The target is a response regulator from Caballeronia: GPDHAERRHADTRAGNETILVVDDRPDVAEVAAINLQQGGYKTIVAHGAHDALEELSRHPEIELLFTDLIMPGGMNGVMLAQEARRRKPLLRVLLTTGYADTSIARNDLDGTEFPVLHKPYQAIELRAAISQALHNPGTDS

The starting design is a 78-residue minibinder: QPDEEEEREFIILLQQLKELVQARAREARREGKEGSREGLDAFRRLFRRIRRRAGERFPSEEIRRRIREIDELLRRAD

The predicted pose of the binder on its target:
Amino acid sequence: GPDHAERRHADTRAGNETILVVDDRPDVAEVAAINLQQGGYKTIVAHGAHDALEELSRHPEIELLFTDLIMPGGMNGVMLAQEARRRKPLLRVLLTTGYADTSIARNDLDGTEFPVLHKPYQAIELRAAISQALHNPGTDS
Amino acid sequence: QPDEEEEREFIILLQQLKELVQARAREARREGKEGSREGLDAFRRLFRRIRRRAGERFPSEEIRRRIREIDELLRRAD
């Protein structure tokens, strides 16, 4: 009915979606999380790929993984996203990368083309990219 | 140099934090009874961590000035 159709427009209100924010620099992760909270999203923060996978297990309500591409410690953001999608096939993914990391992203074209938000980005760009990743009508798979 | 690029990213992070604090303070002035205290405490904890990293990694006067700006904004939001 019309009431159900109208509820589809609430995707950016009241924090209905939960975003897992991953960056090994705690300050960066938390600033991004607060930005998303002000946009109405719920956030969970992890500072490494293994911690991120633990949070995914604990919180099935997570709908999008937002992760830095380059992280020390053996598992980078692409590897994290691939493993996360294996565990949760409907999980949406947004990678973020600095300019120095672009050549690595280009070399890692193994058939999983996750969208990328390039640094530096403004608060409004982050929220737009997150909304697009959550609600892309032309989903690539 | 990697340290200069890292410092430039940190300056951008400080600018983002400043804008978030300003938005939170504006919101607190309009409706700020419940939630206002919890939100400001979260910003104070985050700012304390950022300030500590700034002192350890980026001993520049520009970063000190930006830190003081955010500190003042948080103080006035009380």

The site centres on a target helix where hydrophobic V28, V31 and I34 lie between acidic D27 and E30 and polar N35 and Q38. Nearby target loops contribute R25, Y99, A100 and P120 through Q122, followed by helical A123.

Binder helix 1 sets L13 against target D27, V28 and V31, and L20 against target V31, I34 and N35. On the same helix, E9 pairs with target R25, I12 rests on target P120, and Q16 hydrogen-bonds to the backbone of target Y121. From binder helix 2, F43 meets target I34, L46 and R49 meet target E30, and I50 and R53 meet target D27.

All structures and binding outcomes here are computational estimates, and none has been measured. Each variant is built on and compared with the current lead, initially the starting design.

## Variant 1: L13F and L46Y

With L13F on helix 1 and L46Y on helix 2, the design ranks far lower. The original leucines cover target D27, V28, V31 and E30, and their aromatic replacements leave the binder without a reliable predicted placement. The rings may be too bulky here, though neither edit can be blamed alone.

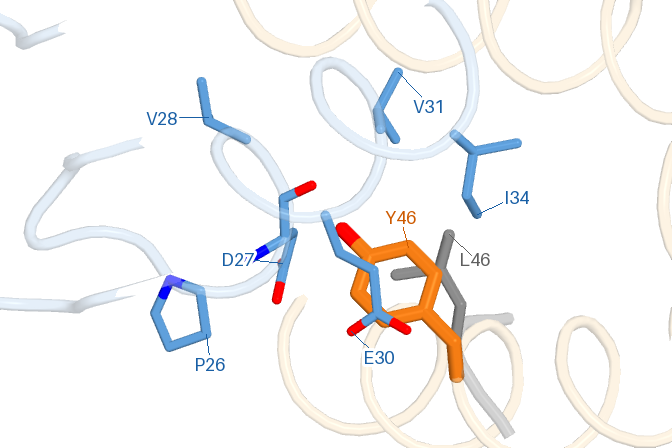
L46Y, with the variant laid onto the earlier design's pose, showing the old side chain in gray, the new one in orange and target P26, D27, V28, E30, V31 and I34 in blue. Dashes in these pictures mark polar contacts in a single prediction; the text counts only contacts that most of the models share.

## Variant 2: L20Q

L20Q on helix 1 leaves the ranking about level and is not kept. Glutamine retains target V31 and N35, trades I34 for A123, and hydrogen-bonds to N35. Elsewhere, binder E27 gains a salt bridge to target R127 while binder L13 loses target V31, so gains and losses may cancel.

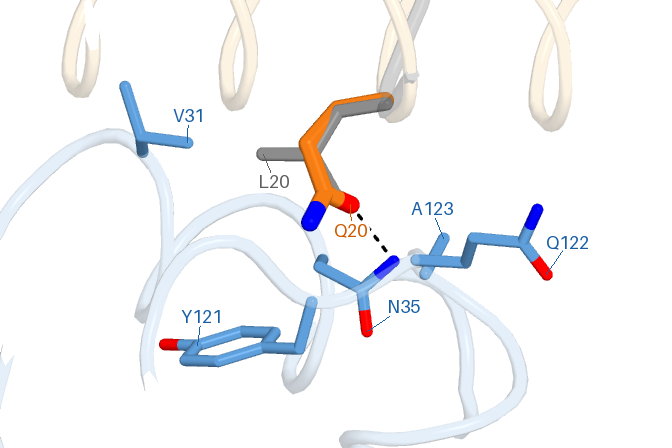
L20Q near target V31, N35, Y121, Q122 and A123, with the old binder laid onto the new pose.

## Variant 3: E5I and L13Y

E5I and L13Y, both on helix 1, make the design far less likely to bind, by the model. No dependable pose emerges. Binder E5 only grazes target A100 beforehand, whereas L13 sits against target D27, V28 and V31, so the large, partly polar tyrosine is the likelier cause.

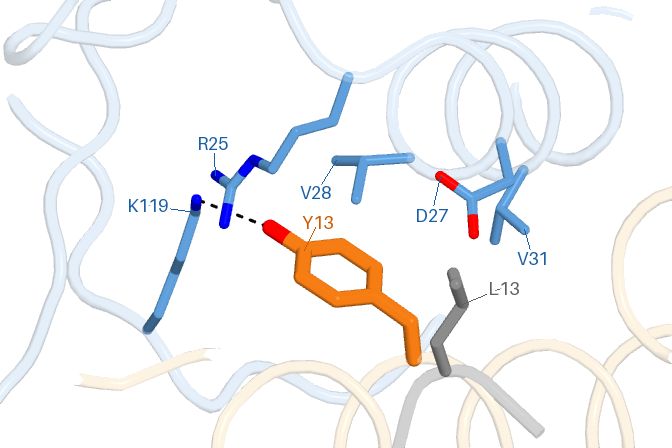
L13Y beside target R25, D27, V28, V31 and K119.

## Variant 4: R8L and Q16Y

The helix 1 pair R8L and Q16Y ranks far below the current lead. Leucine settles on target Y99, which arginine hardly reaches. Tyrosine preserves the backbone hydrogen bond to target Y121 and adds packing against V31, P120 and Y121. These contacts don't explain the drop, a reminder that touching more of the target need not improve a design.

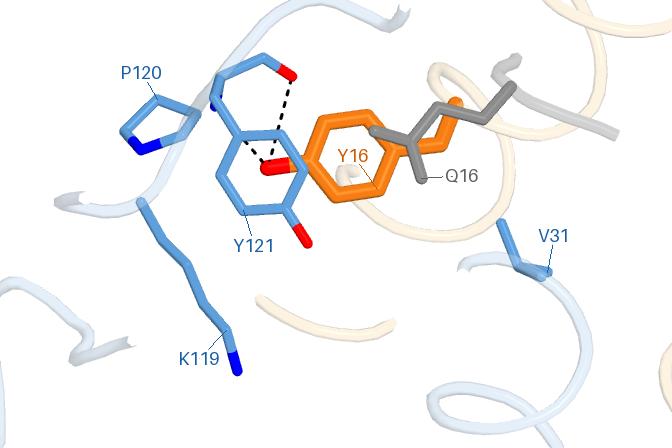
Q16Y among target V31, K119, P120 and Y121.

## Variant 5: A42Q

A42Q on helix 2 ranks higher and becomes the current lead. Alanine only brushes target E30, while the longer glutamine lies against target I34. Its methylene groups plausibly cover part of that hydrophobic side chain while the amide stays in water. As a lone edit, it can take the credit.

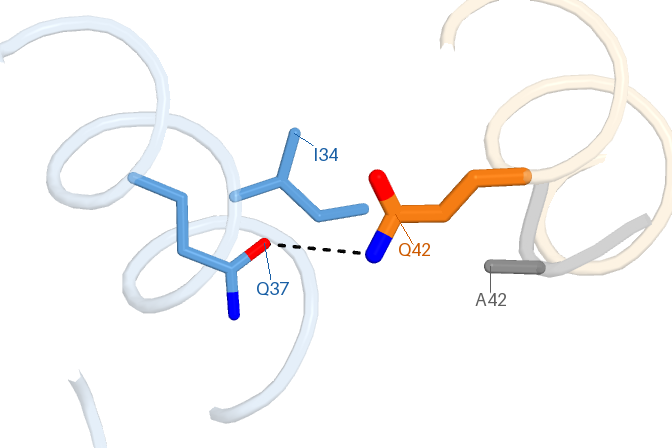
A42Q next to target I34 and Q37.

## Variant 6: E72D

Making E72D on helix 3 gives about the same rank, so the current lead stands. Neither acid has a lasting contact with the target, and shortening a side chain outside the interface while keeping its charge would be expected to matter little.

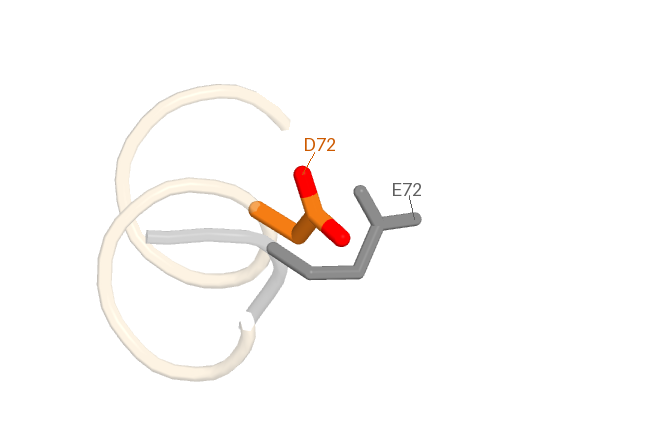
E72D, with no target residue close enough to draw.

## Variant 7: F10E and I50L

F10E on helix 1 plus I50L on helix 2 is about as likely to bind as the current lead, by the model, and is not carried forward. Leucine takes over isoleucine's contact with target D27. Binder F10 scarcely meets the target, whereas E10 forms a salt bridge with target R25. However, binder E9 loses its own bridge to R25, and E10 sits near the like charge of target D27, probably leaving no net benefit.

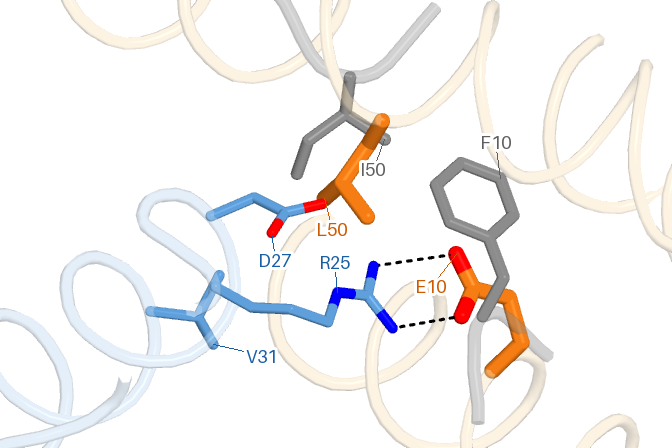
I50L and F10E with target R25, D27 and V31.

## Variant 8: E19Q and L46M

Combining E19Q on helix 1 with L46M on helix 2 lowers the rank. In the current lead, L46 contacts target D27, E30 and V31; methionine keeps E30 but gives up the others for I34. Binder position 19 goes from skimming target Q122 and A123 to skimming only A123. Either the shifted packing or the lost charge could be responsible.

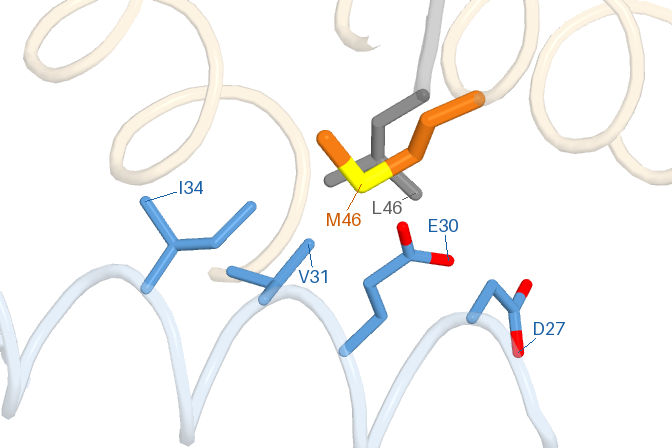
L46M against target D27, E30, V31 and I34.

## Variant 9: L13M and R24L

L13M and R24L on helix 1 rank much lower. Methionine keeps target V31 but loses D27 and V28, and binder F43 comes away from target I34. New packing by binder L24 on target Q38 and binder L17 on target V31 apparently doesn't compensate. Leucine's shape may matter at position 13 as well as its hydrophobicity.

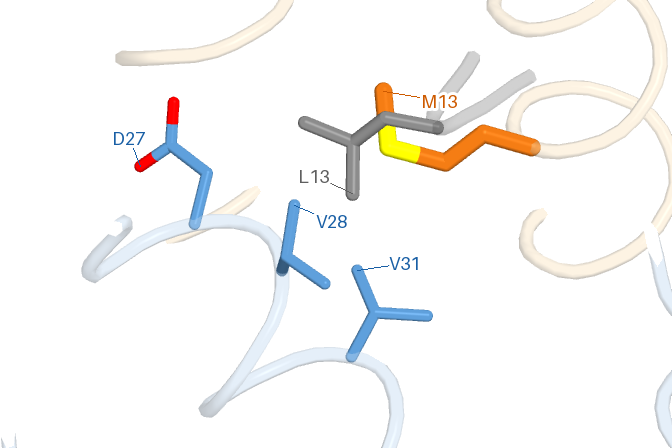
L13M facing target D27, V28 and V31.

## Variant 10: L13F and F43L

By the model, L13F on helix 1 with F43L on helix 2 is far less likely to bind. F13 still meets target D27, V28 and V31, and L43 still meets target I34, so the contact partners offer no explanation. A poorer fit of the ring, or thinner coverage of I34, is possible.

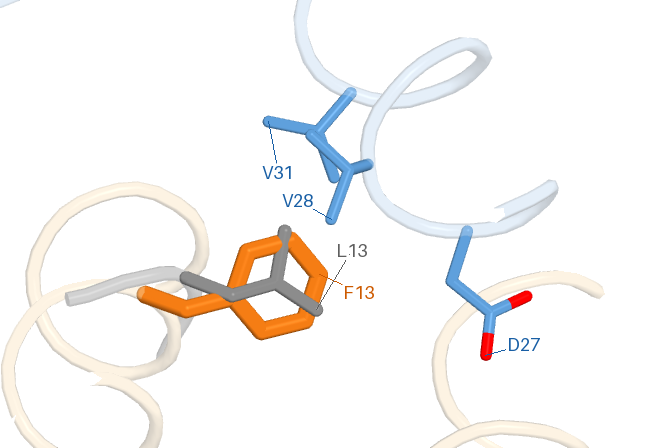
L13F alongside target D27, V28 and V31.

## Variant 11: R53M

On its own, R53M on helix 2 ranks lower. Arginine forms a salt bridge with target D27, which neutral methionine hardly contacts. Binder R8 gains packing on target Y99 and binder E19 a hydrogen bond to the backbone of target A123, but the lost charge pair seems to count for more.

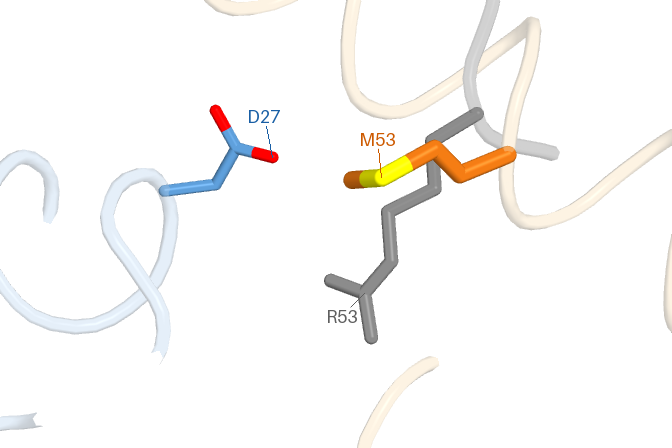
R53M near target D27.

## Variant 12: E9Q and Q16E

E9Q and Q16E on helix 1 leave the design less likely to bind, by the model. Binder position 9 exchanges its salt bridge with target R25 for glancing contact with R25, G98 and K119. Binder E16 lies against target Y121 without glutamine's backbone hydrogen bond. Either loss could outweigh the packing gained by binder R8 and E19 on target Y99 and Q122.

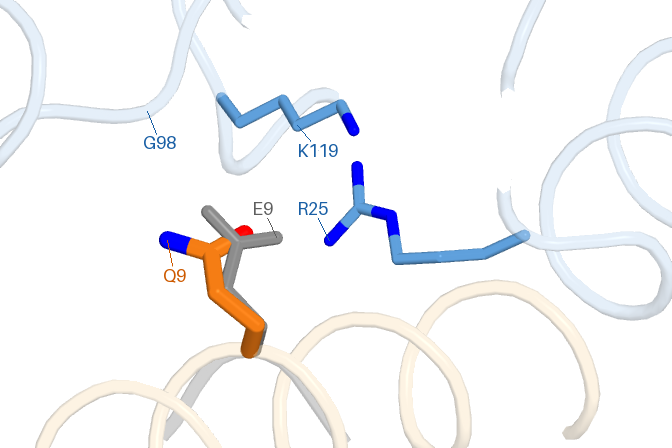
E9Q with target R25, G98 and K119.

## Variant 13: E9Q and E19Q

Pairing E9Q with E19Q on helix 1 also ranks lower. The bridge to target R25 disappears again, while binder position 19 keeps its faint contact with target Q122 and A123. That points toward E9 as a useful acid, although E19Q also appears in lower-ranked variant 8 and neither edit is tested alone.

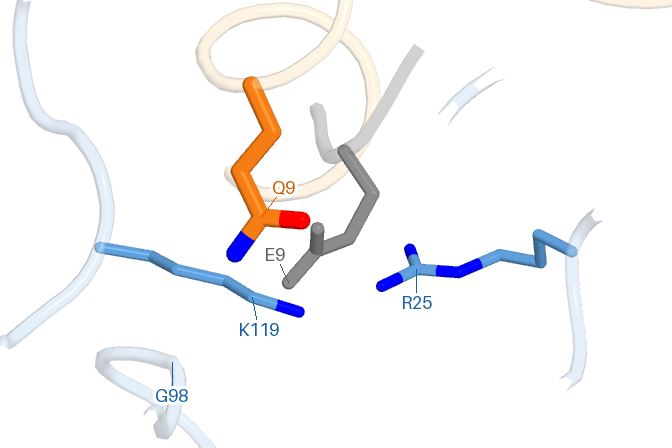
E9Q beside target R25, G98 and K119.

## Variant 14: L13K and L46H

L13K on helix 1 and L46H on helix 2 send the rank far down. Both leucines normally rest on target D27 and V31, and the variant cannot be placed with confidence. Lysine might look like a partner for D27, but burying its charge beside target V28 and V31 is probably costly.

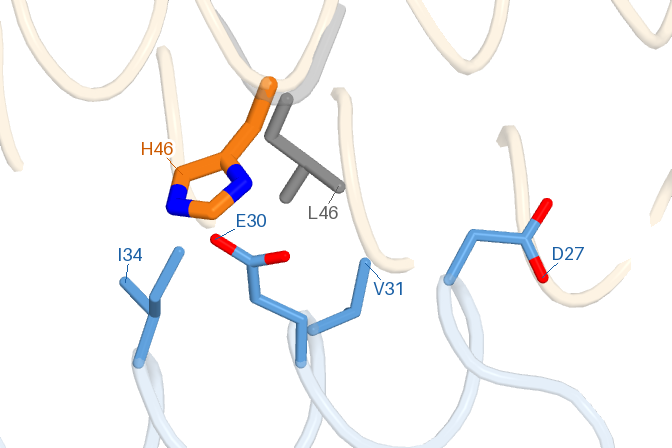
L46H near target D27, E30, V31 and I34, with the variant laid onto the earlier design's pose.

## Variant 15: R49Y and I50N

The neighbouring helix 2 edits R49Y and I50N make binding much less likely, by the model. Tyrosine leans on target D27 in place of arginine's salt bridge to target E30. Asparagine still touches D27 but offers less nonpolar surface than isoleucine. Both changes may contribute.

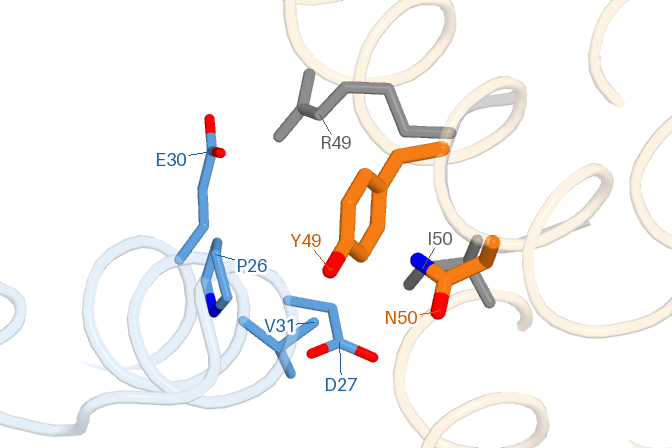
R49Y and I50N with target P26, D27, E30 and V31.

## Variant 16: L20V and R76A

With L20V on helix 1 and R76A on helix 3, the design ranks higher, and both edits join A42Q in the current lead. Just before this change, L20 packs only against target N35. Valine contacts target I34, N35 and Q38, with a backbone hydrogen bond to Q38.

Binder Q16, L17 and E19 also gain packing on target Y121, V31 and Q122, respectively, suggesting that the shorter side chain lets helix 1 settle closer. Binder position 76 has no persistent target contact either way, so L20V is the likelier contributor, though it is not isolated.

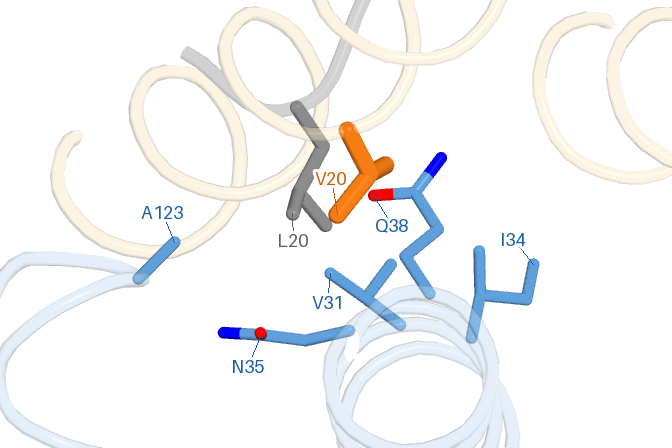
L20V among target V31, I34, N35, Q38 and A123.

## Variant 17: I12D and Q16N

I12D and Q16N on helix 1 make the design more likely to bind, by the model, and both enter the current lead. Aspartate rests on target P120 as isoleucine does. Asparagine only brushes target V31 and Y121, giving up glutamine's packing on Y121, and binder E9 loses a salt bridge to target K119 present in the previous lead. The contacts don't account for the gain, and neither edit can be singled out.

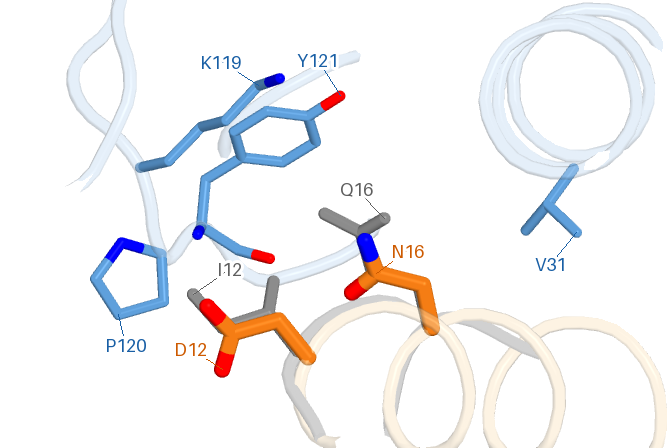
Q16N and I12D near target V31, K119, P120 and Y121.

## Variant 18: L13I and I50Q

L13I on helix 1 together with I50Q on helix 2 ranks far lower, with no trustworthy pose. Both original residues contact target D27, and L13 also covers target V28 and V31. Isoleucine branches closer to the backbone and may fit poorly, while glutamine makes a nonpolar packing position polar.

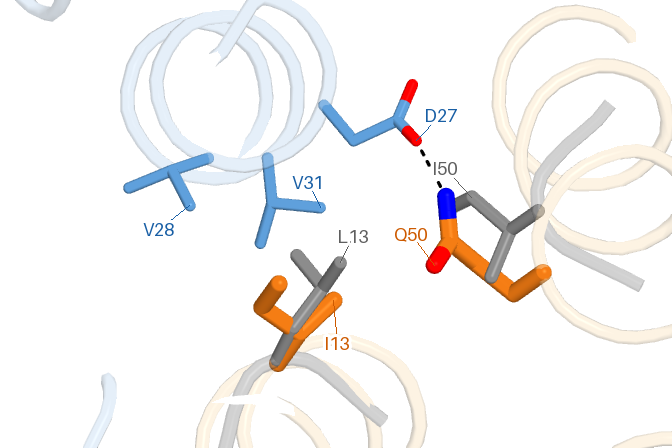
L13I and I50Q with target D27, V28 and V31.

## The resulting design

The overall best is variant 17, which carries I12D, Q16N, L20V, A42Q and R76A: QPDEEEEREFIDLLQNLKEVVQARAREARREGKEGSREGLDQFRRLFRRIRRRAGERFPSEEIRRRIREIDELLRAAD

It ranks far higher than the starting design, and its interface is predicted with confidence.

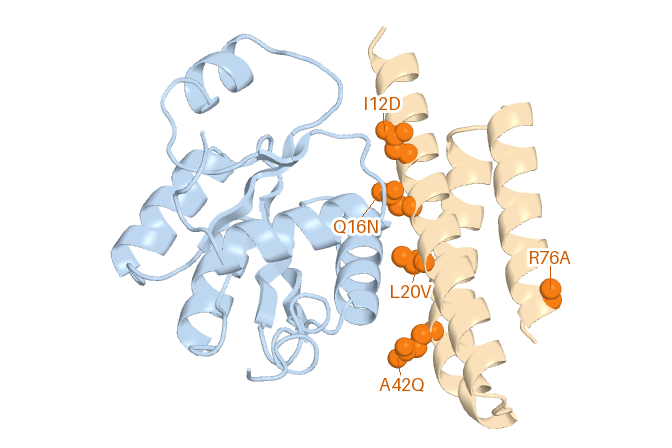
The whole final complex, with the target in pale blue, the binder in pale orange and the side chains that differ from the start as orange spheres.

## What this target wants

The predictions favor aliphatic packing on the target helix, centred on binder L13 against target D27, V28 and V31. Every variant replacing L13, whether with F, Y, M, K or I, ranks far lower, although each carries a second edit. Around it, binder L17 covers target V31, F43 covers target I34, L46 meets target E30 and I50 meets target D27. Leucine appears tolerated at position 50, while variants with polar residues there, or with replacements for L46, fall behind.

They also favor complementary charges: binder R49 and R53 facing target D27 and E30, and an acid such as binder E9 facing target R25. The evidence is cleanest for R53, which is tested alone.

Near target I34, the preferred residues are glutamine at binder position 42 and, less certainly, a compact valine at 20. Along the target loops, the best design has short polar side chains at 12 and 16, with binder E5 on target Y99 and binder E19 hydrogen-bonded to the backbone of target A123. On these predictions, avoid reshaping the central leucines, removing the salt bridges to target R25, D27 and E30, or adding bulk merely to gain contacts.